Tuning a minibinder against a Streptomyces thioesterase-like protein

The target, an acyl-CoA thioesterase-like C-terminal domain-containing protein from Streptomyces: MLRRRRRPARAARGPGSSAIADRLWLKLDPSTLGWALGQPSGKGEMRAWFGLADGRDADPLSLLLAVDALPPTAFEMGLSGWVPTIELTVHVRAKPAPGPLRVAITTRNLAGGFLEEDAEVWDSADRLVAQSRQLARARLR

The starting binder, 73 residues long: HRKRLAFRINLDDDADDDDDFDFVFAIAPADDGDPDDFDVDSLLFVATMRRRPGVTEDDLFDALEALREMLDQ

Predicted complex (target, then binder):
Amino acid sequence: MLRRRRRPARAARGPGSSAIADRLWLKLDPSTLGWALGQPSGKGEMRAWFGLADGRDADPLSLLLAVDALPPTAFEMGLSGWVPTIELTVHVRAKPAPGPLRVAITTRNLAGGFLEEDAEVWDSADRLVAQSRQLARARLR
Amino acid sequence: HRKRLAFRINLDDDADDDDDFDFVFAIAPADDGDPDDFDVDSLLFVATMRRRPGVTEDDLFDALEALREMLDQ
């Protein structure tokens, strides 16, 4: 049965909403931060630990955020602009165990003005809990 | 083949515009069970997300909170 389409709840987003860094916790792997030091590696790889800032355990819907929370791999490929996501598909494979998640994103192809960004998310029990692919526009200027 | 659950989310007070949503989620449970009994904590699923250009990760966080509430109903 299809779930009935629902109007979204009015978000409790008021004045002074927190920045995303106040709502989630990221610890980027320094070996994938060359782009931030002006020395992008060209490997199209980015890795981070991920958690919710208030200490809640991640749930399966948190995985939809985790796959998209890191800086884009395009920065490691030497692109400096924001790369809009056109479409993102996530396979949620399990409810994550309590504790921080490990997220790894990669891009292997930049062609025709587009790139893919693949993500894997691993939980504290070393299980693969999510995989995703997104197609994003790359501006080659 | 598999049934999809579609959720359209607008974080703006103008959420009544059907043509201009901040986020659209299409969620397909991985099994062939009763979709009325979908439990996000117990199932594999596939989610496809599209978003309006210019939304932020902060907006995504809010949209997922809204989606969570909708799935609990």

The site combined a strand with a neighbouring helical surface. The binder's third strand paired with the target's backbone at Leu88, Val90 and Val92. Its helix covered the target's hydrophobic Leu61, Leu64 and Leu65, with salt bridges to the target's Arg23, Arg56 and Asp59 around them.

All structures and binding changes here were computed, not observed. Each trial made substitutions in the best binder so far, called the reference, and was compared with it.

1. Introducing alanine in place of Met70 was predicted to keep the binder's affinity about the same. This helix methionine had only grazed the target's Arg3, and alanine made no lasting contact, so the long side chain probably contributed little. The starting design remained the reference.

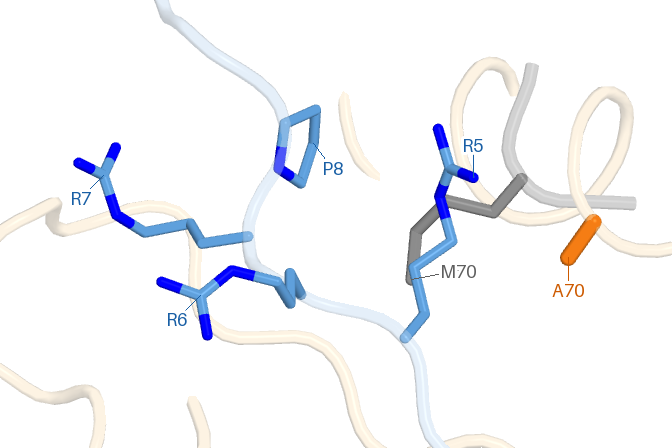
Alanine (orange) in place of the binder's Met70 (gray), with the target's Arg5, Arg6, Arg7 and Pro8 (blue). Each close-up shows one of several predicted models, with close polar atoms joined by dashes; a bond that most other predictions lack is treated as absent in the text.

2. Where threonine went in place of Val46, serine in place of Asp58 and arginine in place of Met70, predicted affinity climbed. On the pairing strand, Thr46 kept valine's packing against the target's His91, and its hydroxyl allowed an added hydrogen bond. On the helix, position 58 traded contacts with the target's Ile20 and Arg23, including a salt bridge, for a hydrogen bond to the target's Ser18 backbone. Arg70 found no steady partner. The binder also shifted, and its Arg50 gained a salt bridge to the target's Glu87. No single substitution could be credited, and all three entered the reference.

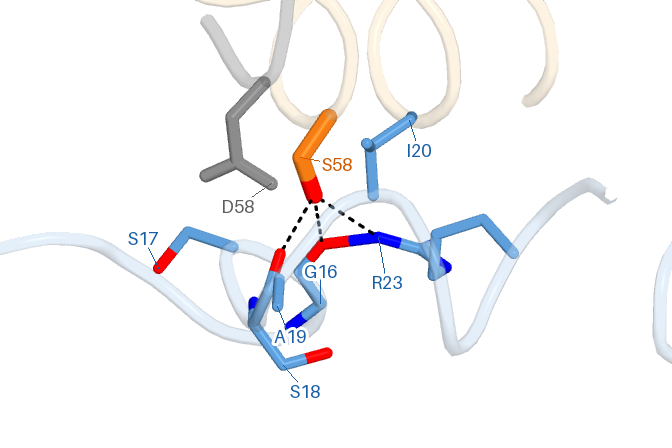
Serine in place of the binder's Asp58, with the target's Ser18, Ile20 and Arg23.

3. What leucine in place of Val40, glycine in place of Ala47 and leucine in place of Phe61 produced was far weaker predicted binding. In the loop, Val40 had rested on the target's Leu61, whereas Leu40 only brushed the target's Pro60. Gly47 kept the backbone bond to the target's Val90 but had no side chain to lay on the target's Leu64, and glycine tends to destabilize strands. The binder's new Leu61 still met the target's Arg23 and Leu65. Lost hydrophobic packing was a plausible cause, and the reference stood.

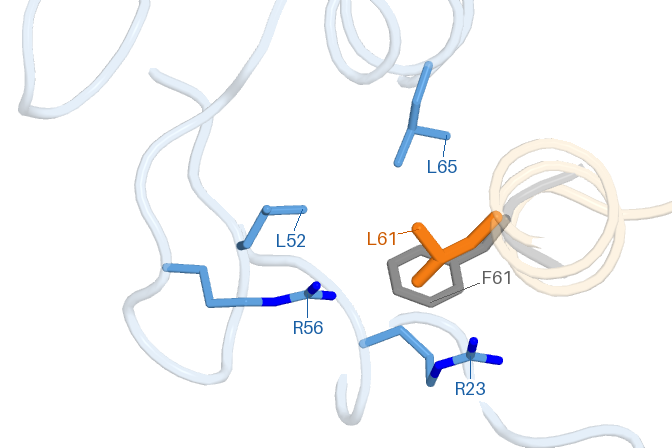
Leucine in place of the binder's Phe61, with the target's Arg23, Leu52, Arg56 and Leu65.

4. Introducing valine in place of Ala47 and isoleucine in place of Met49 raised the predicted affinity. Both strand positions kept their backbone bonds, to the target's Val90 and Leu88 respectively. Val47 lay on the target's Leu64 as alanine had, while Ile49 reached that leucine as well as the Leu88 side chain that methionine had touched. Beta-branched residues favor strands, so backbone preference and fuller packing may both have helped. The pair was carried forward.

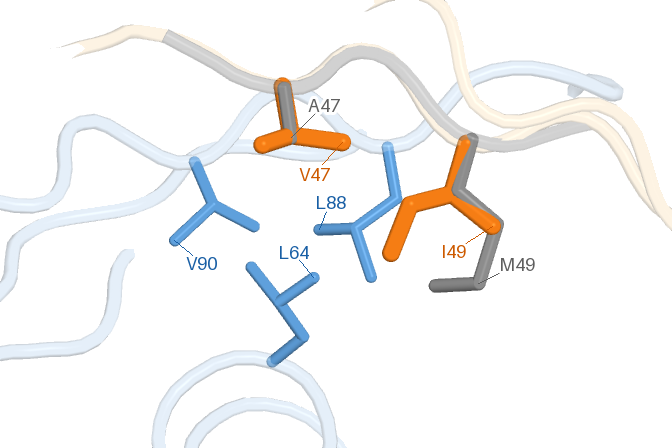
Isoleucine in place of the binder's Met49 and valine in place of Ala47, with the target's Leu64, Leu88 and Val90.

5. With proline in place of Ala30, the binder's predicted affinity was preserved. Neither residue at this loop position made steady contact with the target. A backbone bond appeared between the binder's Leu44 and the target's Val92, without evident benefit, and the reference was unchanged.

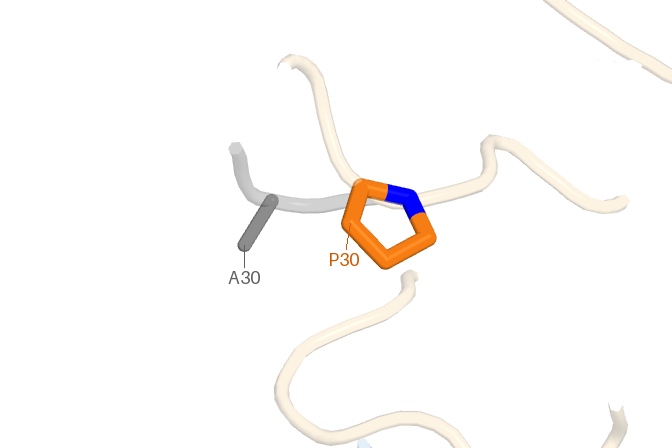
Proline in place of the binder's Ala30, with no target residue near enough to draw.

6. Tyrosine in place of Glu57, tryptophan in place of Leu64 and asparagine in place of Arg68 produced much weaker predicted binding. All three lay on the binder's helix. Tyr57 lost glutamate's packing on the target's Ile20 and hardly reached Asp68. Trp64 contacted the target's Leu61, Ser62 and Leu65 but left the target's Leu64. Short, neutral Asn68 gave up arginine's salt bridge to the target's Asp59 and hydrogen bond to Ser62. The binder moved, and its Ile49, Glu65 and Leu67 each lost a contact, suggesting that the added bulk may have unseated the helix. The reference was retained.

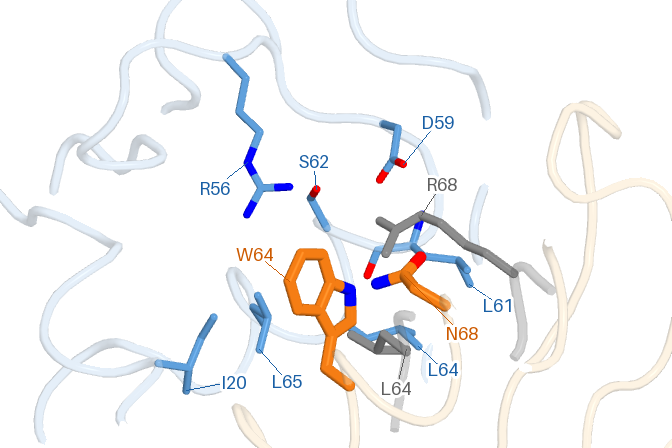
Tryptophan in place of the binder's Leu64 and asparagine in place of Arg68, with the target's Asp59, Leu61, Ser62, Leu64 and Leu65.

7. Introducing methionine in place of Phe61 and phenylalanine in place of Leu71 sharply lowered the predicted affinity. On the helix, Met61 kept the contact with the target's Arg23 and added Leu65, while Phe71 packed against the target's Leu61, which leucine had only skimmed. These contacts did not explain the drop. Both this trial and trial 3 removed the ring at position 61, hinting that it mattered, though neither tested it alone. The reference stayed.

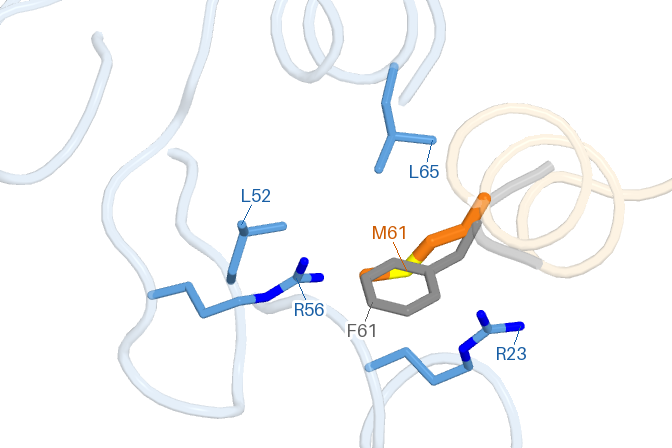
Methionine in place of the binder's Phe61, with the target's Arg23, Leu52, Arg56 and Leu65.

8. Where proline stood in place of Leu44, predicted affinity rose. Both residues packed on the target's Arg93 from the loop just before the pairing strand. Proline restricts the backbone and may have steadied that approach: the binder's adjacent Leu43 now lay against the target's Pro60 and Val92. Farther off, the binder's Asp12 gained a salt bridge to the target's Arg7. This variant became the reference.

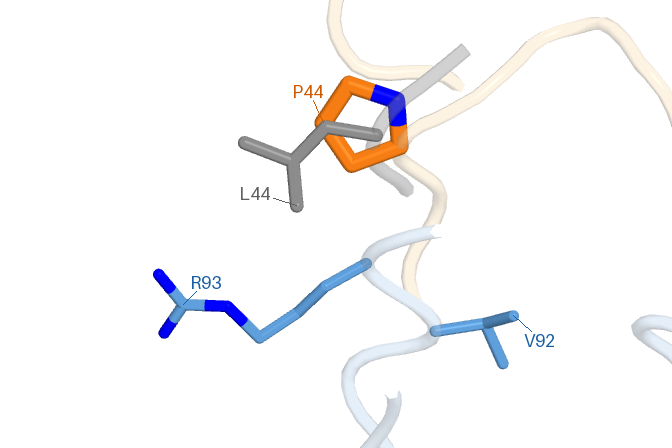
Proline in place of the binder's Leu44, with the target's Val92 and Arg93.

9. What asparagine in place of Asp20 and alanine in place of Val47 produced was essentially unaltered predicted binding. The binder's loop residue Asp20 had held the target's Arg7 through a salt bridge and hydrogen bonds. Neutral asparagine lost these, and the binder's Asp22 also released the target's Arg7 and Arg10. Ala47 kept valine's contacts. The target's arginine-rich N-terminal stretch thus seemed to contribute little, and the reference remained.

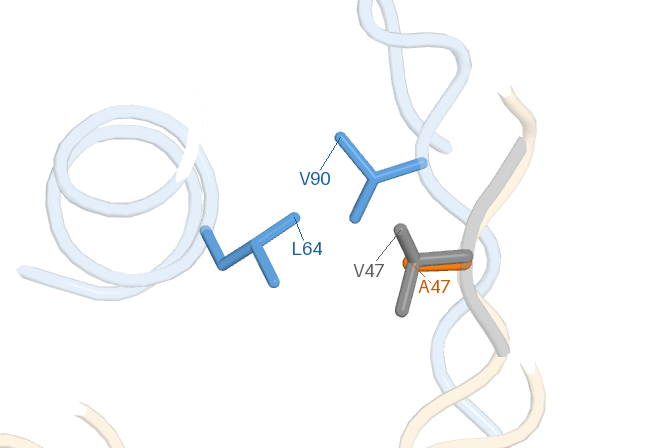
Alanine in place of the binder's Val47, with the target's Leu64 and Val90.

10. Introducing glutamate in place of Ala6 and leucine in place of Val24 left the predicted affinity about level. These positions, on the binder's first and second strands, had no steady target contact before or after. The binder's Asp12 and Asp20 lost bonds to the target's Arg7, again at no apparent cost. Neither substitution was kept.

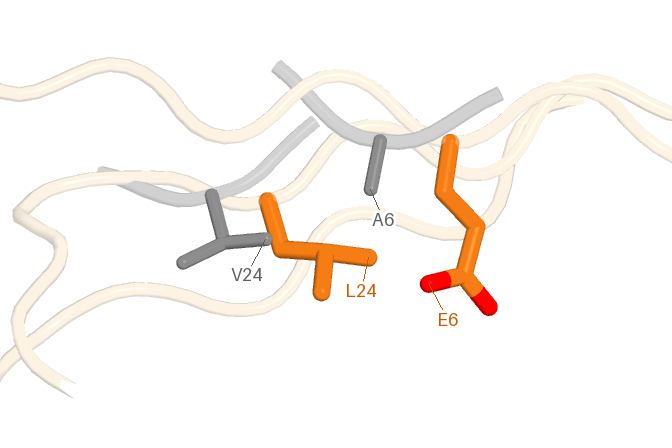
Glutamate in place of the binder's Ala6 and leucine in place of Val24, with no target residue near enough to draw.

11. With alanine in place of Val47 as the only substitution, predicted affinity held. Alanine still touched the target's Leu64 and bonded to the Val90 backbone, and the binder's Thr48 gained a hydrogen bond to the target's Thr89. A methyl group apparently sufficed, which pointed to Ile49 as the likelier source of the gain in trial 4. The reference kept valine.

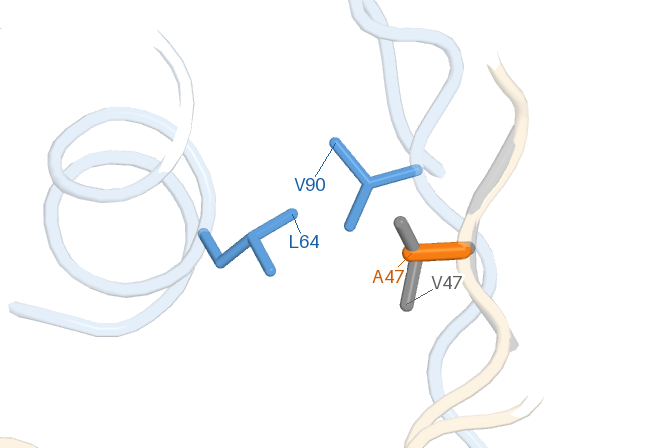
Alanine in place of the binder's Val47, beside the target's Leu64 and Val90.

12. Alanine in place of Leu60 and proline in place of Glu65 gave far weaker predicted binding. The binder's Leu60 had packed on the target's Leu65, and its Glu65 had formed a salt bridge with the target's Arg56. The variant could not be placed reliably on the target, so its contacts were unknown. Alanine removes hydrophobic surface and proline interrupts a helix's hydrogen bonding, and either could have been responsible. The reference stood.

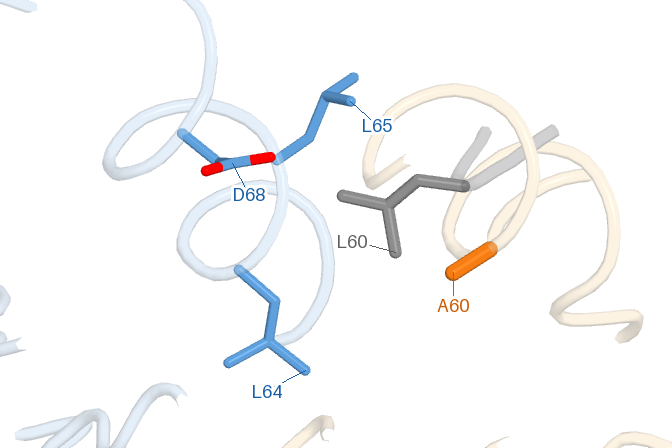
Alanine in place of the binder's Leu60, laid onto the reference's pose, with the target's Leu64, Leu65 and Asp68.

13. Introducing leucine in place of Ile49 and isoleucine in place of Leu64 kept the predicted affinity much as it was. On the strand, Leu49 held the target's Leu88 but lost the target's Leu64. On the helix, Ile64 kept the target's Leu64 and Leu65 and added Leu61. Either both positions tolerated these similarly sized side chains, or a loss and a gain cancelled. The reference was unchanged.

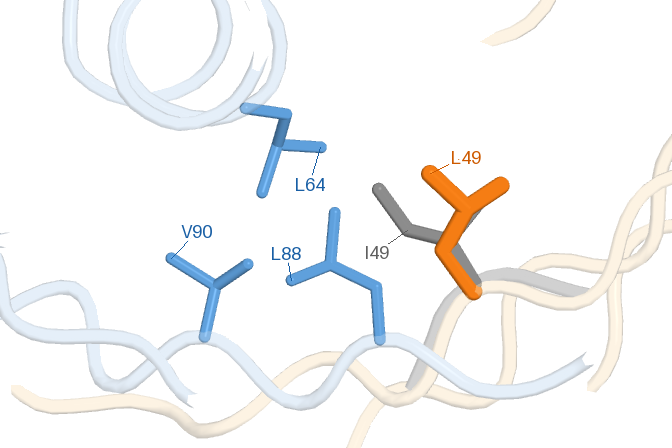
Leucine in place of the binder's Ile49, with the target's Leu64, Leu88 and Val90.

14. Where alanine went in place of Glu57, predicted affinity was preserved. This helix glutamate had packed on the target's Ile20 and Asp68, putting two negative charges close together. Alanine kept only the Ile20 contact. Relief from repulsion may have offset the lost packing, or neither mattered much. Glutamate stayed in the reference.

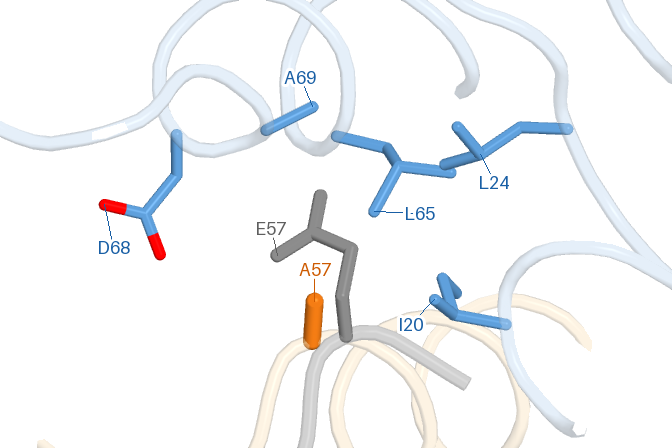
Alanine in place of the binder's Glu57, with the target's Ile20, Leu24, Leu65, Asp68 and Ala69.

15. What arginine in place of Ala15, alanine in place of Val47 and histidine in place of Arg50 produced was about the same predicted binding. In the loop, Arg15 lost alanine's contact with the target's Arg7, as might be expected between like charges. On the strand, Ala47 kept its usual partners, while His50 gave up arginine's packing on the target's Ile86 and salt bridge to Glu87. The lost contacts appeared dispensable, and the reference remained.

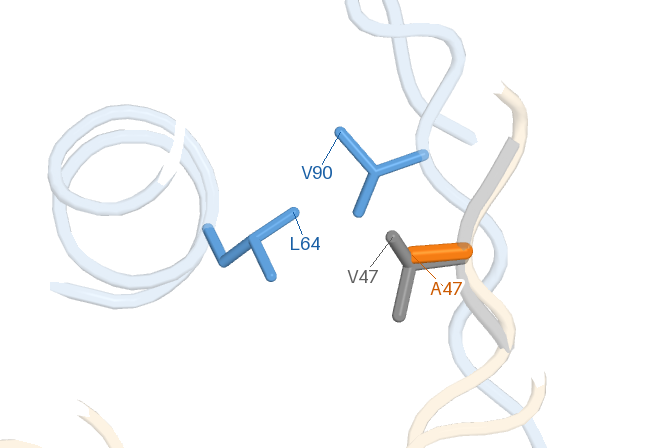
Alanine in place of the binder's Val47, shown with the target's Leu64 and Val90.

16. Introducing valine in place of Arg51, tyrosine in place of Glu57 and tyrosine in place of Leu67 greatly lowered the predicted affinity. At the strand's end, Val51 exchanged a salt bridge to the target's Asp68 for contacts with Thr85 and the Ile86 backbone. On the helix, Tyr57 spread across the target's Ile20, Leu24, Leu65, Asp68 and Ala69, and Tyr67 stayed on the target's Leu61. Despite the wider contact, leaving the target's Asp68 without its positive partner may have been costly. Tyr57, shared with trial 6, was another suspect. The reference was retained.

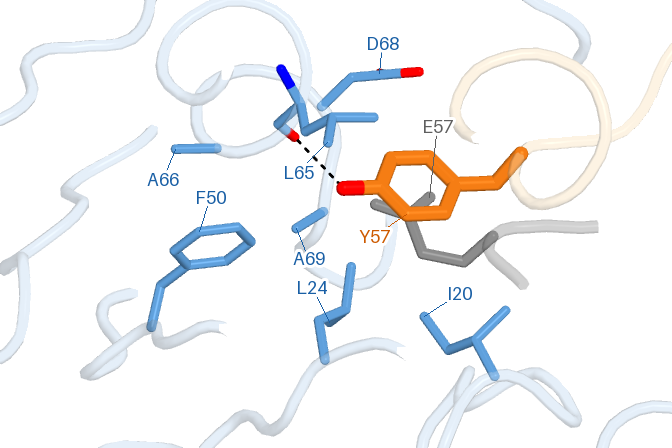
Tyrosine in place of the binder's Glu57, with the target's Ile20, Leu24, Leu65, Asp68 and Ala69.

17. With histidine in place of Arg50 on its own, predicted affinity held steady. The shorter side chain again lost the target's Ile86 and Glu87, while the binder's Thr48 and Ser58 gained hydrogen bonds to the target's Thr89 and Arg23. The salt bridge seemed minor or easily compensated. The reference kept arginine.

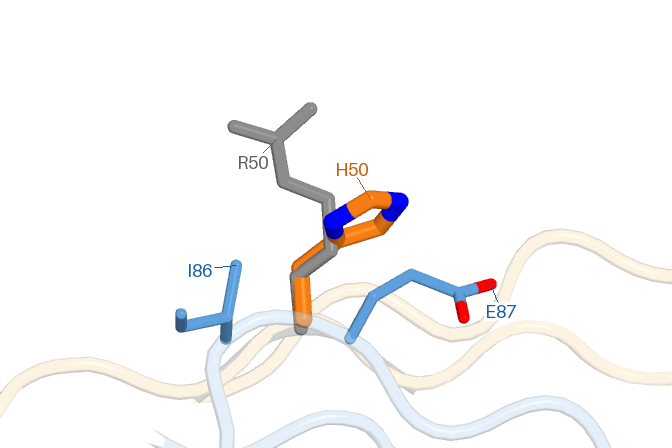
Histidine in place of the binder's Arg50, with the target's Ile86 and Glu87.

18. Alanine in place of Asp72 produced no clear change in predicted binding. Neither residue, at the end of the binder's helix, touched the target steadily, so the charge there probably mattered little. The substitution was not adopted.

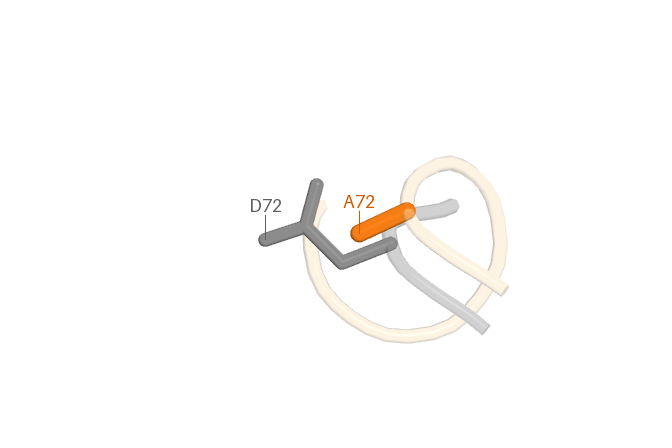
Alanine in place of the binder's Asp72, with no target residue near enough to draw.

19. Introducing alanine in place of both Val47 and Glu57 kept the predicted affinity about the same. Ala47 retained the target's Leu64 and Val90, and Ala57 retained Ile20 while losing Asp68. The two smaller side chains were tolerated together as they had been separately, and the reference stood.

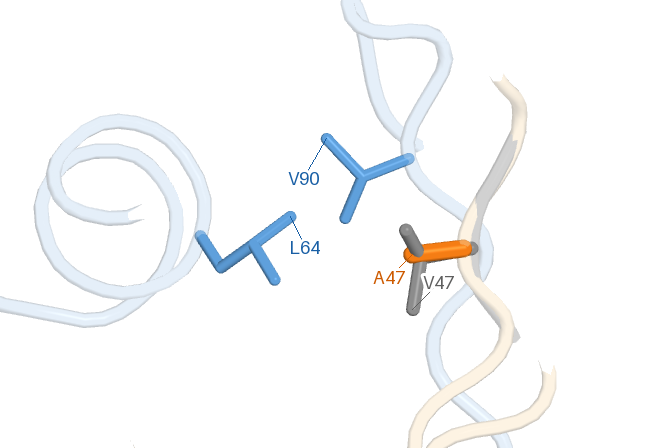
Alanine in place of the binder's Val47, next to the target's Leu64 and Val90.

The best design overall came from trial 8 and carried Pro44, Thr46, Val47, Ile49, Ser58 and Arg70. Its interface was modelled with confidence, and it was predicted to bind far better than the starting design.

Its sequence: HRKRLAFRINLDDDADDDDDFDFVFAIAPADDGDPDDFDVDSLPFTVTIRRRPGVTESDLFDALEALRERLDQ

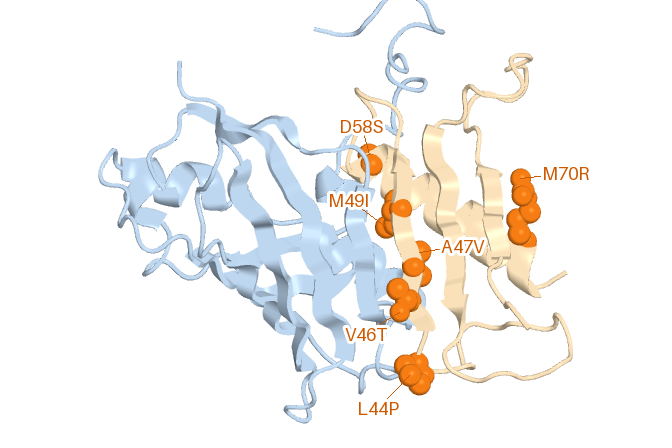
The whole final complex, with the target pale blue, the binder pale orange and the side chains that differ from the start as orange spheres.

For this target, the predictions favored a binder strand paired with the target's Leu88, Val90 and Val92. That strand did best with proline leading into it at position 44, Phe45 on the target's Pro60 and Val92, and a branched aliphatic residue at 49. Alanine or valine served at 47, and threonine at 46 offered a hydrogen bond to the target's His91, though it was never tested alone.

They also favored a helix laying leucine-sized side chains at positions 60, 64 and 67 over the target's Leu61, Leu64 and Leu65, with Phe61 against the target's Arg23. Complementary charges bordered this patch: the binder's Arg51, Glu65 and Arg68 met the target's Asp68, Arg56 and Asp59, respectively. Salt bridges to the target's Arg7, Arg10 and Glu87 appeared optional.

The substitutions to avoid came from combined trials, so each remained only a suspect. They were glycine in the pairing strand, leucine at 40, proline within the helix, alanine at 60, larger aromatics at 57, 64, 67 or 71, and loss of the binder's Phe61, Arg51 or Arg68. The predictions favored a well-seated strand and helix over simply adding contacts.